# Varying a minibinder against a Zn-ribbon domain-containing OB-fold protein

The target is a Zn-ribbon domain-containing OB-fold protein from Bacillota.

Target sequence: MNSELKPVMEGIFDAGASPRLIGAICSKCNQKFFPKPMVCPHCLGEVEDVKLSPEGKLYTYAVLRTKAPYGLPQPYAVGWVDLEDDGLRIFSLLDPEKISELDFGKQVTLRVGAIGVDNNGQPCLRYYFTTKKKGCD

Starting minibinder: MENLTPEQRKKYEKLKLLFKSYLKMAKAAIQNNDIETYATAAQFAIYFREGMKKAKEEFPEEVIKKLFEEVLQ

Predicted structure:
Amino acid sequence: MNSELKPVMEGIFDAGASPRLIGAICSKCNQKFFPKPMVCPHCLGEVEDVKLSPEGKLYTYAVLRTKAPYGLPQPYAVGWVDLEDDGLRIFSLLDPEKISELDFGKQVTLRVGAIGVDNNGQPCLRYYFTTKKKGCD
Amino acid sequence: MENLTPEQRKKYEKLKLLFKSYLKMAKAAIQNNDIETYATAAQFAIYFREGMKKAKEEFPEEVIKKLFEEVLQ
Repeated sequence: MNSELKPVMEGIFDAGASPRLIGAICSKCNQKFFPKPMVCPHCLGEVEDVKLSPEGKLYTYAVLRTKAPYGLPQPYAVGWVDLEDDGLRIFSLLDPEKISELDFGKQVTLRVGAIGVDNNGQPCLRYYFTTKKKGCD
Repeated sequence: MENLTPEQRKKYEKLKLLFKSYLKMAKAAIQNNDIETYATAAQFAIYFREGMKKAKEEFPEEVIKKLFEEVLQ
């Protein structure tokens, strides 16, 4: 449905059928970073793109009921998500349709969808994490 | 710093400059309610601060102590 929209920023996610965030990896330090810095923060060397896990665990969150930027819905939620397979804790929007399901330690999965506008006021794709169904798998 | 190579000092000073630059950017972004810029700049500031700490750990303890004494003067 929204495959024709441009990402809010190029190079931060792959919006294909199985969306992935695109971080950086420094082969010298064997460490990942997200968002992508231009140089390795530890050795100042070159970094390469690496796709990150679409699965995470919600570390903390906040629900914001004040003026939403970028045309985001009100209320909206943000949080820190642990990508345990990558050794990262990243900042993310959280699914505004699932605010009632948020809790510390909740399993979350990456989505890419049309939410908000870009700097020109145009609809765009953004990444966010949404709660997973409870499951044995 | 007589005990540090020029390369070691250049690396540390570049990391410090980047840390300070991203910290300034994060402070400005939050004042403008620009949460996306804030999140990126704050994360980069954290990463470069971690890099500064790692660079200090590469120095012998005596050199580190002397470096702190020179900064305090």

Every structure and binding outcome below is a computed prediction, and none comes from an assay.

## The face of helix 2

The first variant carried T37R, on helix 2 of the binder, where threonine had no stable contact with the target. It was a poorer predicted binder. The arginine only grazed target N119, while binder I35 lost target P69 and Y76, so the long side chain may have unsettled its neighbors.

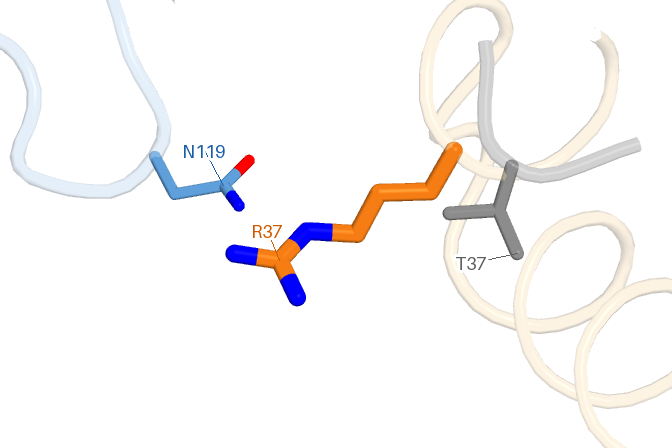
Binder T37R near target N119, with the old side chain gray, the new one orange and target residues blue. In every panel, a dashed line is a polar contact in that particular model; a bond that most other predictions lack is treated as absent in the text.

A42F enlarged another helix 2 residue that made no lasting contact. The replacement was predicted to be tolerated, with binding about level. Its ring rested on target W80, but that aromatic pairing brought no clear gain, and the starting sequence remained the working design.

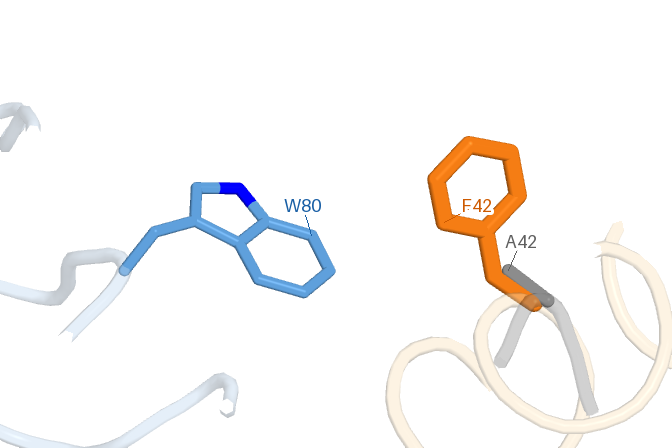
Binder A42F beside target W80.

Next, A42F was combined with Q43N and Y47H. Binder Q43 had leaned on target P35, while binder Y47 had covered target F33, F34 and P41 and hydrogen-bonded to the F34 backbone. This variant was far less likely to bind, by the model. No reliable bound structure emerged, leaving no contacts to explain the drop.

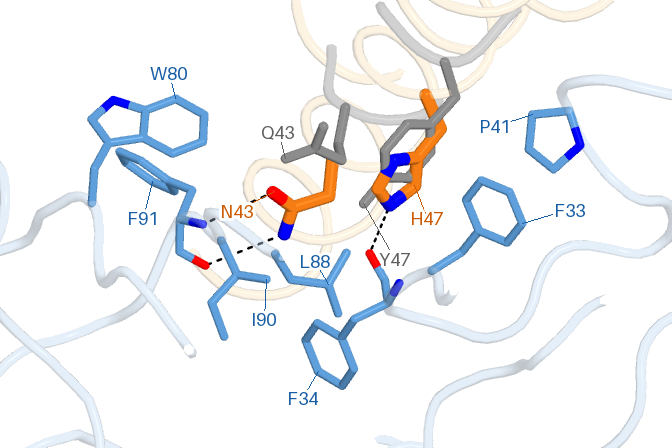
Binder Y47H and Q43N with target F33, F34, P41, W80, L88, I90 and F91.

Another variant joined L15I on helix 1 with T40Q and Q43L on helix 2. The old leucine had touched target L44, and the other two residues target P35. The set was predicted to diminish binding sharply. The binder could not be placed with confidence, and no single replacement could be blamed.

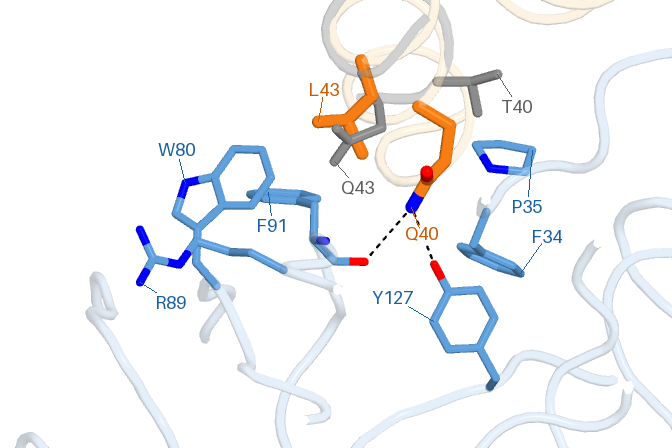
Binder Q43L and T40Q with target F34, P35, W80, R89, F91 and Y127.

## Along target residues 33 to 44

K11R, F44L and K54R came together. The two binder lysines had lain against target L44 and H42, respectively, and binder F44 had spanned target P35, K36 and P37. The result was a poorer predicted binder. Both arginines kept the lysines' partners, but the leucine reached only P37. That reduced coverage may have mattered, as may two hydrogen bonds lost at target Y70, though binder N33 formed a new one.

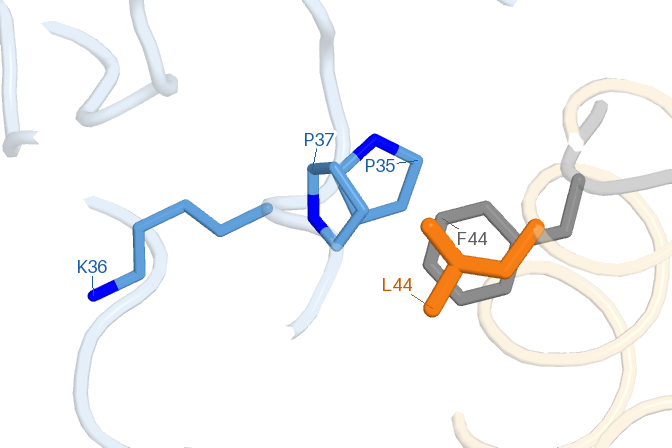
Binder F44L against target P35, K36 and P37.

Y47A removed the binder ring that sat on target F33, F34 and P41, along with its hydrogen bond to the F34 backbone. This was predicted to be severely damaging, and no dependable complex was obtained. A methyl group can neither fill that space nor donate a hydrogen bond, which probably explains the loss.

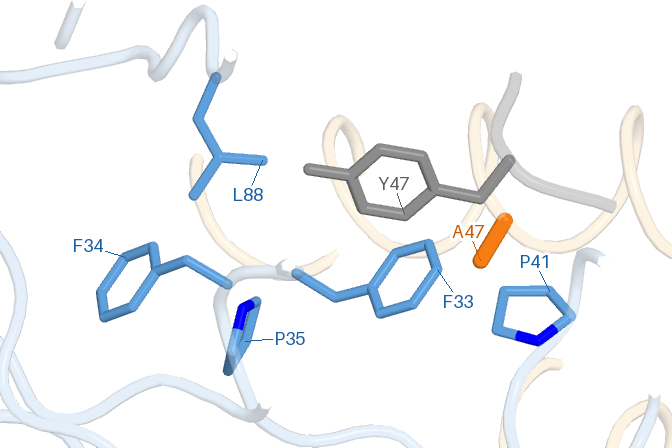
Binder Y47A with target F33, F34, P35, P41 and L88.

L15I was then paired with D34A and F48L. Binder L15 had touched target L44, D34 in the binder's loop had hydrogen-bonded to target Y70, and binder F48 had rested on target V39 and P41. By the model, this variant was less likely to bind. The binder shifted: I15 still met target L44, A34 moved to target V8 and M9, and L48 had no stable partner. Giving up both a hydrogen bond and a ring may have loosened the original placement.

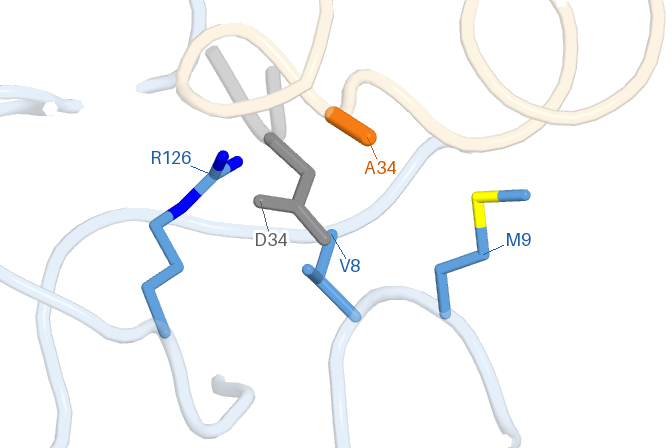
Binder D34A with target V8, M9 and R126, the old binder overlaid on the new pose.

L15D put an acid where the helix 1 leucine had met target L44. It made a much poorer predicted binder, with no trustworthy placement. A carboxylate is costly to shield from water, so it probably suited this hydrophobic spot badly. The working design was still the starting sequence.

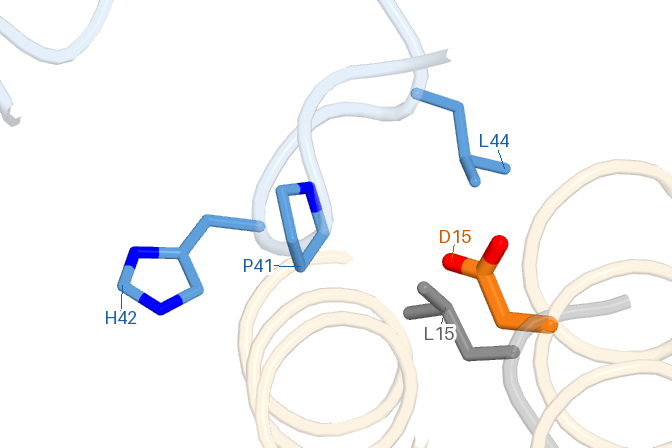
Binder L15D near target P41, H42 and L44, the variant overlaid on the earlier design's pose.

## Target R126, W80 and the prolines

The next variant combined E36D, A42F and Y47H. Binder E36 had formed a salt bridge with target R126, plus packing and a backbone hydrogen bond with target Y70. A42 had been free, and Y47 had engaged target F33, F34 and P41. The trio was predicted to boost binding and became the working design. D36 kept the salt bridge but left Y70, F42 met target W80, and H47 retained target F33, P41 and the bond to the F34 backbone. Histidine apparently preserved tyrosine's role as a ring that can hydrogen-bond, although this comparison could not divide the credit.

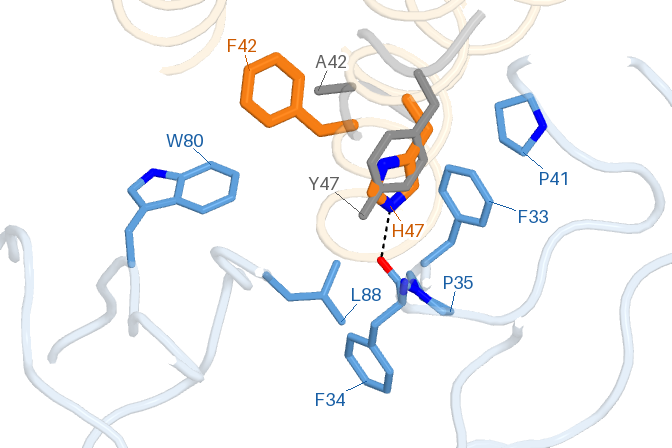
Binder Y47H and A42F with target F33, F34, P35, P41, W80 and L88.

F44E exchanged the binder ring lying across target P35, K36 and P37 for an acid. The replacement was predicted to be damaging. Glutamate still touched both prolines but made no salt bridge with K36, and binder D34 lost its hydrogen bond to target Y70. An unpaired charge beside nonpolar proline rings was a plausible cause.

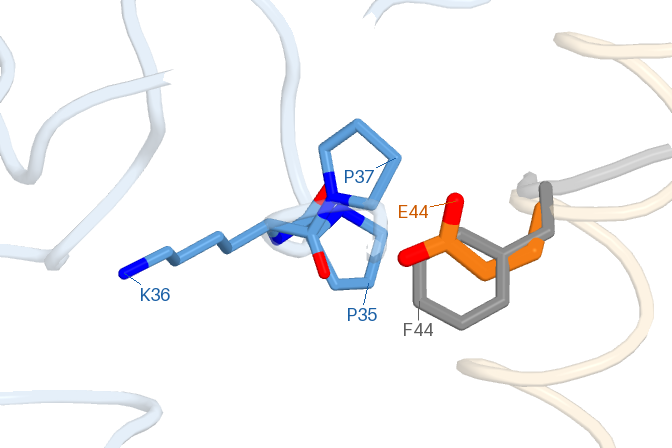
Binder F44E against target P35, K36 and P37.

D36E restored the original glutamate in place of the aspartate that paired with target R126. Predicted binding diminished, so D36 stayed. Glutamate kept the salt bridge and regained target Y70, but binder L15, N33 and D34 lost packing on target P41, P69 and Y70, respectively. This lone reversal showed that aspartate contributed in this background, perhaps because its shorter reach let the rest of the binder seat better.

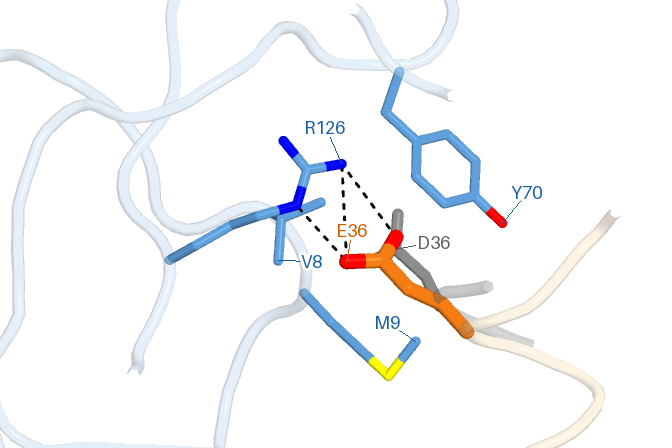
Binder D36E with target V8, M9, Y70 and R126.

## Helix 1, helix 2 and the loop between them

L15M, F48L and F68M changed one residue in each binder helix. L15 had touched target P41 and L44, F48 had touched target V39 and P41, and F68 had no regular target partner. The variant was far less likely to bind, by the model, and gave no credible complex. Altering two supports around P41 at once may have been too much, but an effect on the binder's own fold was also possible.

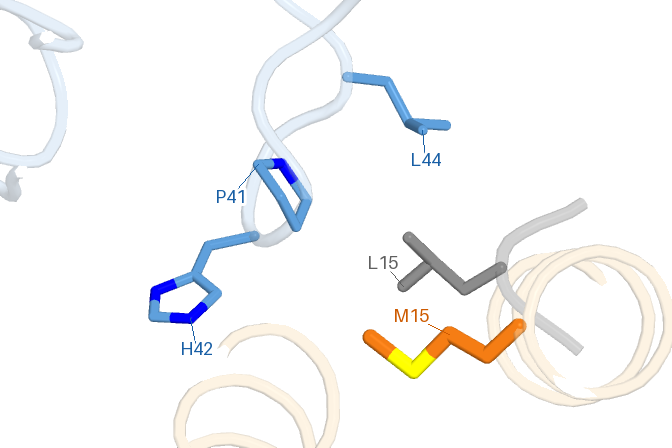
Binder L15M near target P41, H42 and L44, the variant overlaid on the earlier design's pose.

L18Y, Q43N and F44N followed. Binder L18 had only brushed target L44. Q43 by now touched target P35, W80 and F91 and hydrogen-bonded to the F91 backbone, while F44 covered target P35, K36 and P37. This better predicted binder became the working design. Y18 spread over target M38, V39 and L44, and binder Y22 gained a hydrogen bond to the M38 backbone. N43 kept the F91 bond and met target F34 and I90, while the neutral N44 stayed on both prolines. The broader helix 1 contact may have helped, though no replacement was tested alone. Q43N had also appeared in a much poorer predicted binder, so its surroundings seemed to matter.

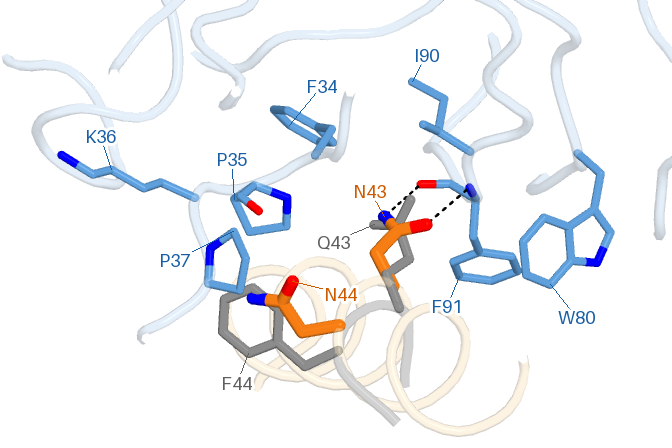
Binder Q43N and F44N with target F34, P35, K36, P37, W80, I90 and F91.

In the binder's loop, N33F replaced an asparagine that lay against target P69. Predicted binding was essentially unchanged, and N33 was retained. The ring merely skimmed target P69 and Y70, probably burying too little surface to help.

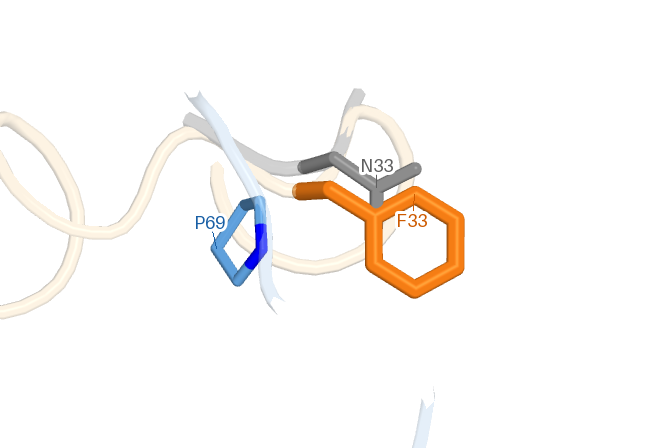
Binder N33F beside target P69.

K14E, D36Q and F48Y were tried jointly. Binder K14 had touched target L44, D36 had met target V8 and M9 while pairing with R126, and F48 had covered target P37, V39 and P41. Together they were predicted to be highly damaging. E14 stayed on L44, but binder Y18 lost it. Q36 and Y48 formed hydrogen bonds to target Y127 and the V39 backbone, respectively, yet the salt bridge was gone. Losing that charge pair was one possible cause among several.

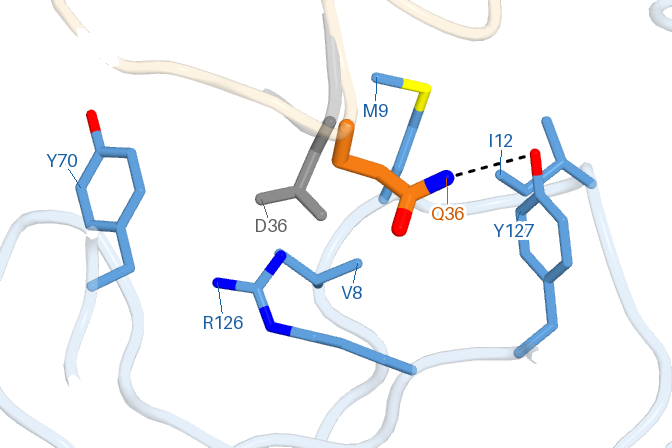
Binder D36Q with target V8, M9, I12, Y70, R126 and Y127.

## Around target F91 and P35

A39I enlarged a helix 2 alanine that touched only target F91. The replacement was predicted to be advantageous and joined the working design. Isoleucine extended along the target strand over F91, S92 and L93, and binder I35 picked up target L72. The branched hydrophobic side chain probably filled space that alanine had left empty.

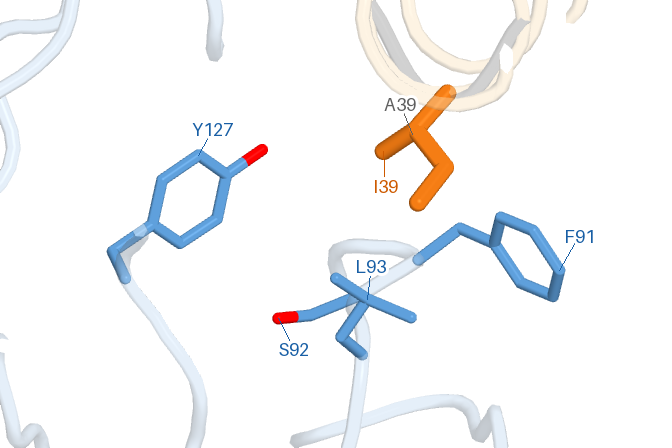
Binder A39I with target F91, S92, L93 and Y127.

Then came K14R, T40L and E50D. Binder K14 had rested on target L44 and T40 on target M9, I12 and P35, whereas E50 had no consistent partner. The variant was about as likely to bind, by the model, and was not adopted. R14 kept L44 and D50 remained free. L40 added target F34, but binder N43 lost that same residue and other contacts slipped, so gains and losses may have cancelled.

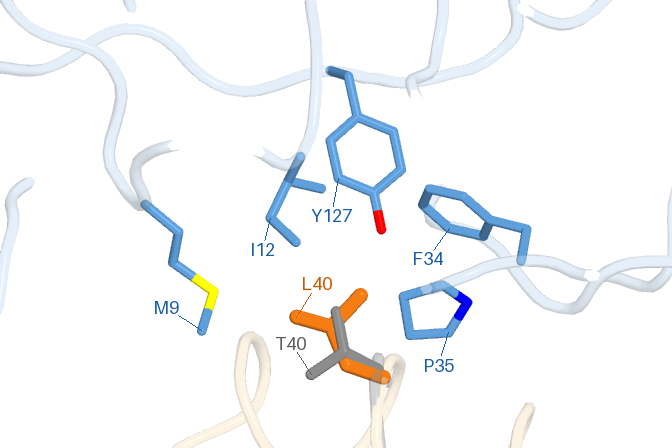
Binder T40L with target M9, I12, F34, P35 and Y127.

I39W, N44V and H47D all fell on helix 2. I39 had covered target F91, S92 and L93, and N44 target P35 and P37. H47 had touched target F33 and P41 and bonded to the F34 backbone. The combination was predicted to diminish binding and was dropped. W39 met target V78 and F91 but left S92 and L93, V44 kept both prolines, and D47 lost the hydrogen bond. Either an oversized tryptophan or an acid among nonpolar residues could have been responsible.

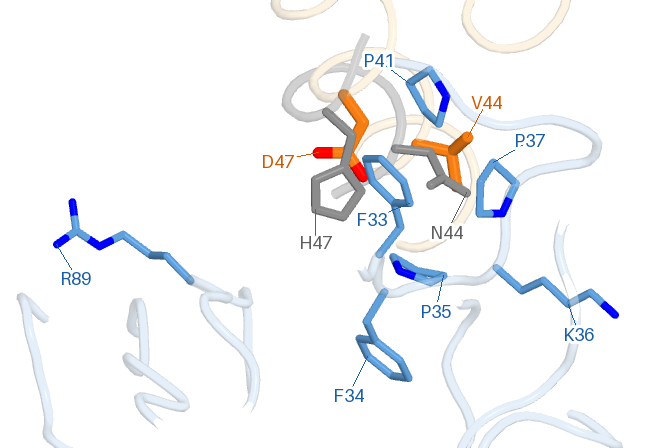
Binder H47D and N44V with target F33, F34, P35, K36, P37, P41 and R89.

## What the target wants from a binder

The best design carried L18Y, E36D, A39I, A42F, Q43N, F44N and Y47H. It was a far better predicted binder than the start, with a confidently modelled interface.

Final sequence: MENLTPEQRKKYEKLKLYFKSYLKMAKAAIQNNDIDTYITAFNNAIHFREGMKKAKEEFPEEVIKKLFEEVLQ

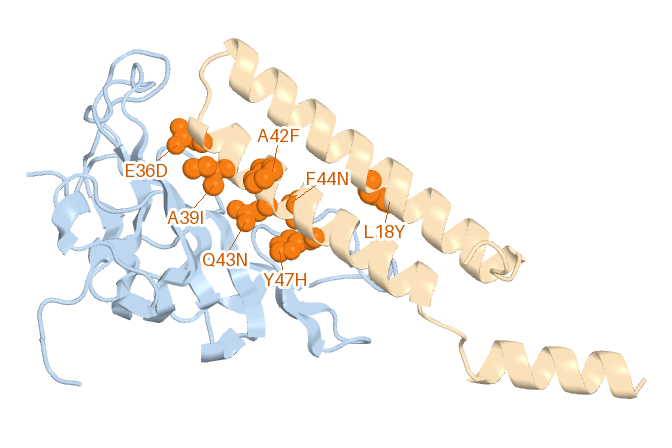
The whole final complex, with the target pale blue, the binder pale orange and side chains that differ from the start as orange spheres.

The predictions favored a largely hydrophobic interface with a few well-placed polar groups. Single replacements gave the clearest support to four binder positions: leucine at 15 against target P41 and L44, a short acid at 36 for target R126, isoleucine at 39 along target F91 to L93, and a hydrogen-bonding ring at 47 by target F33, F34 and P41.

With less direct evidence, they favored binder Y18 over target M38, V39 and L44, F42 on target W80, N43 bonded to the target F91 backbone, and a neutral residue at 44 on the target's prolines. Binder F48 was best left alone, although it was only ever changed alongside other residues.

The predictions argued against acids at binder positions 15 and 44, alanine at 47 and arginine at 37, and more tentatively against an acid at 47 or a neutral residue at 36. Extra bulk was not enough by itself: phenylalanine alone at 33 or 42 left predicted binding about where it had been.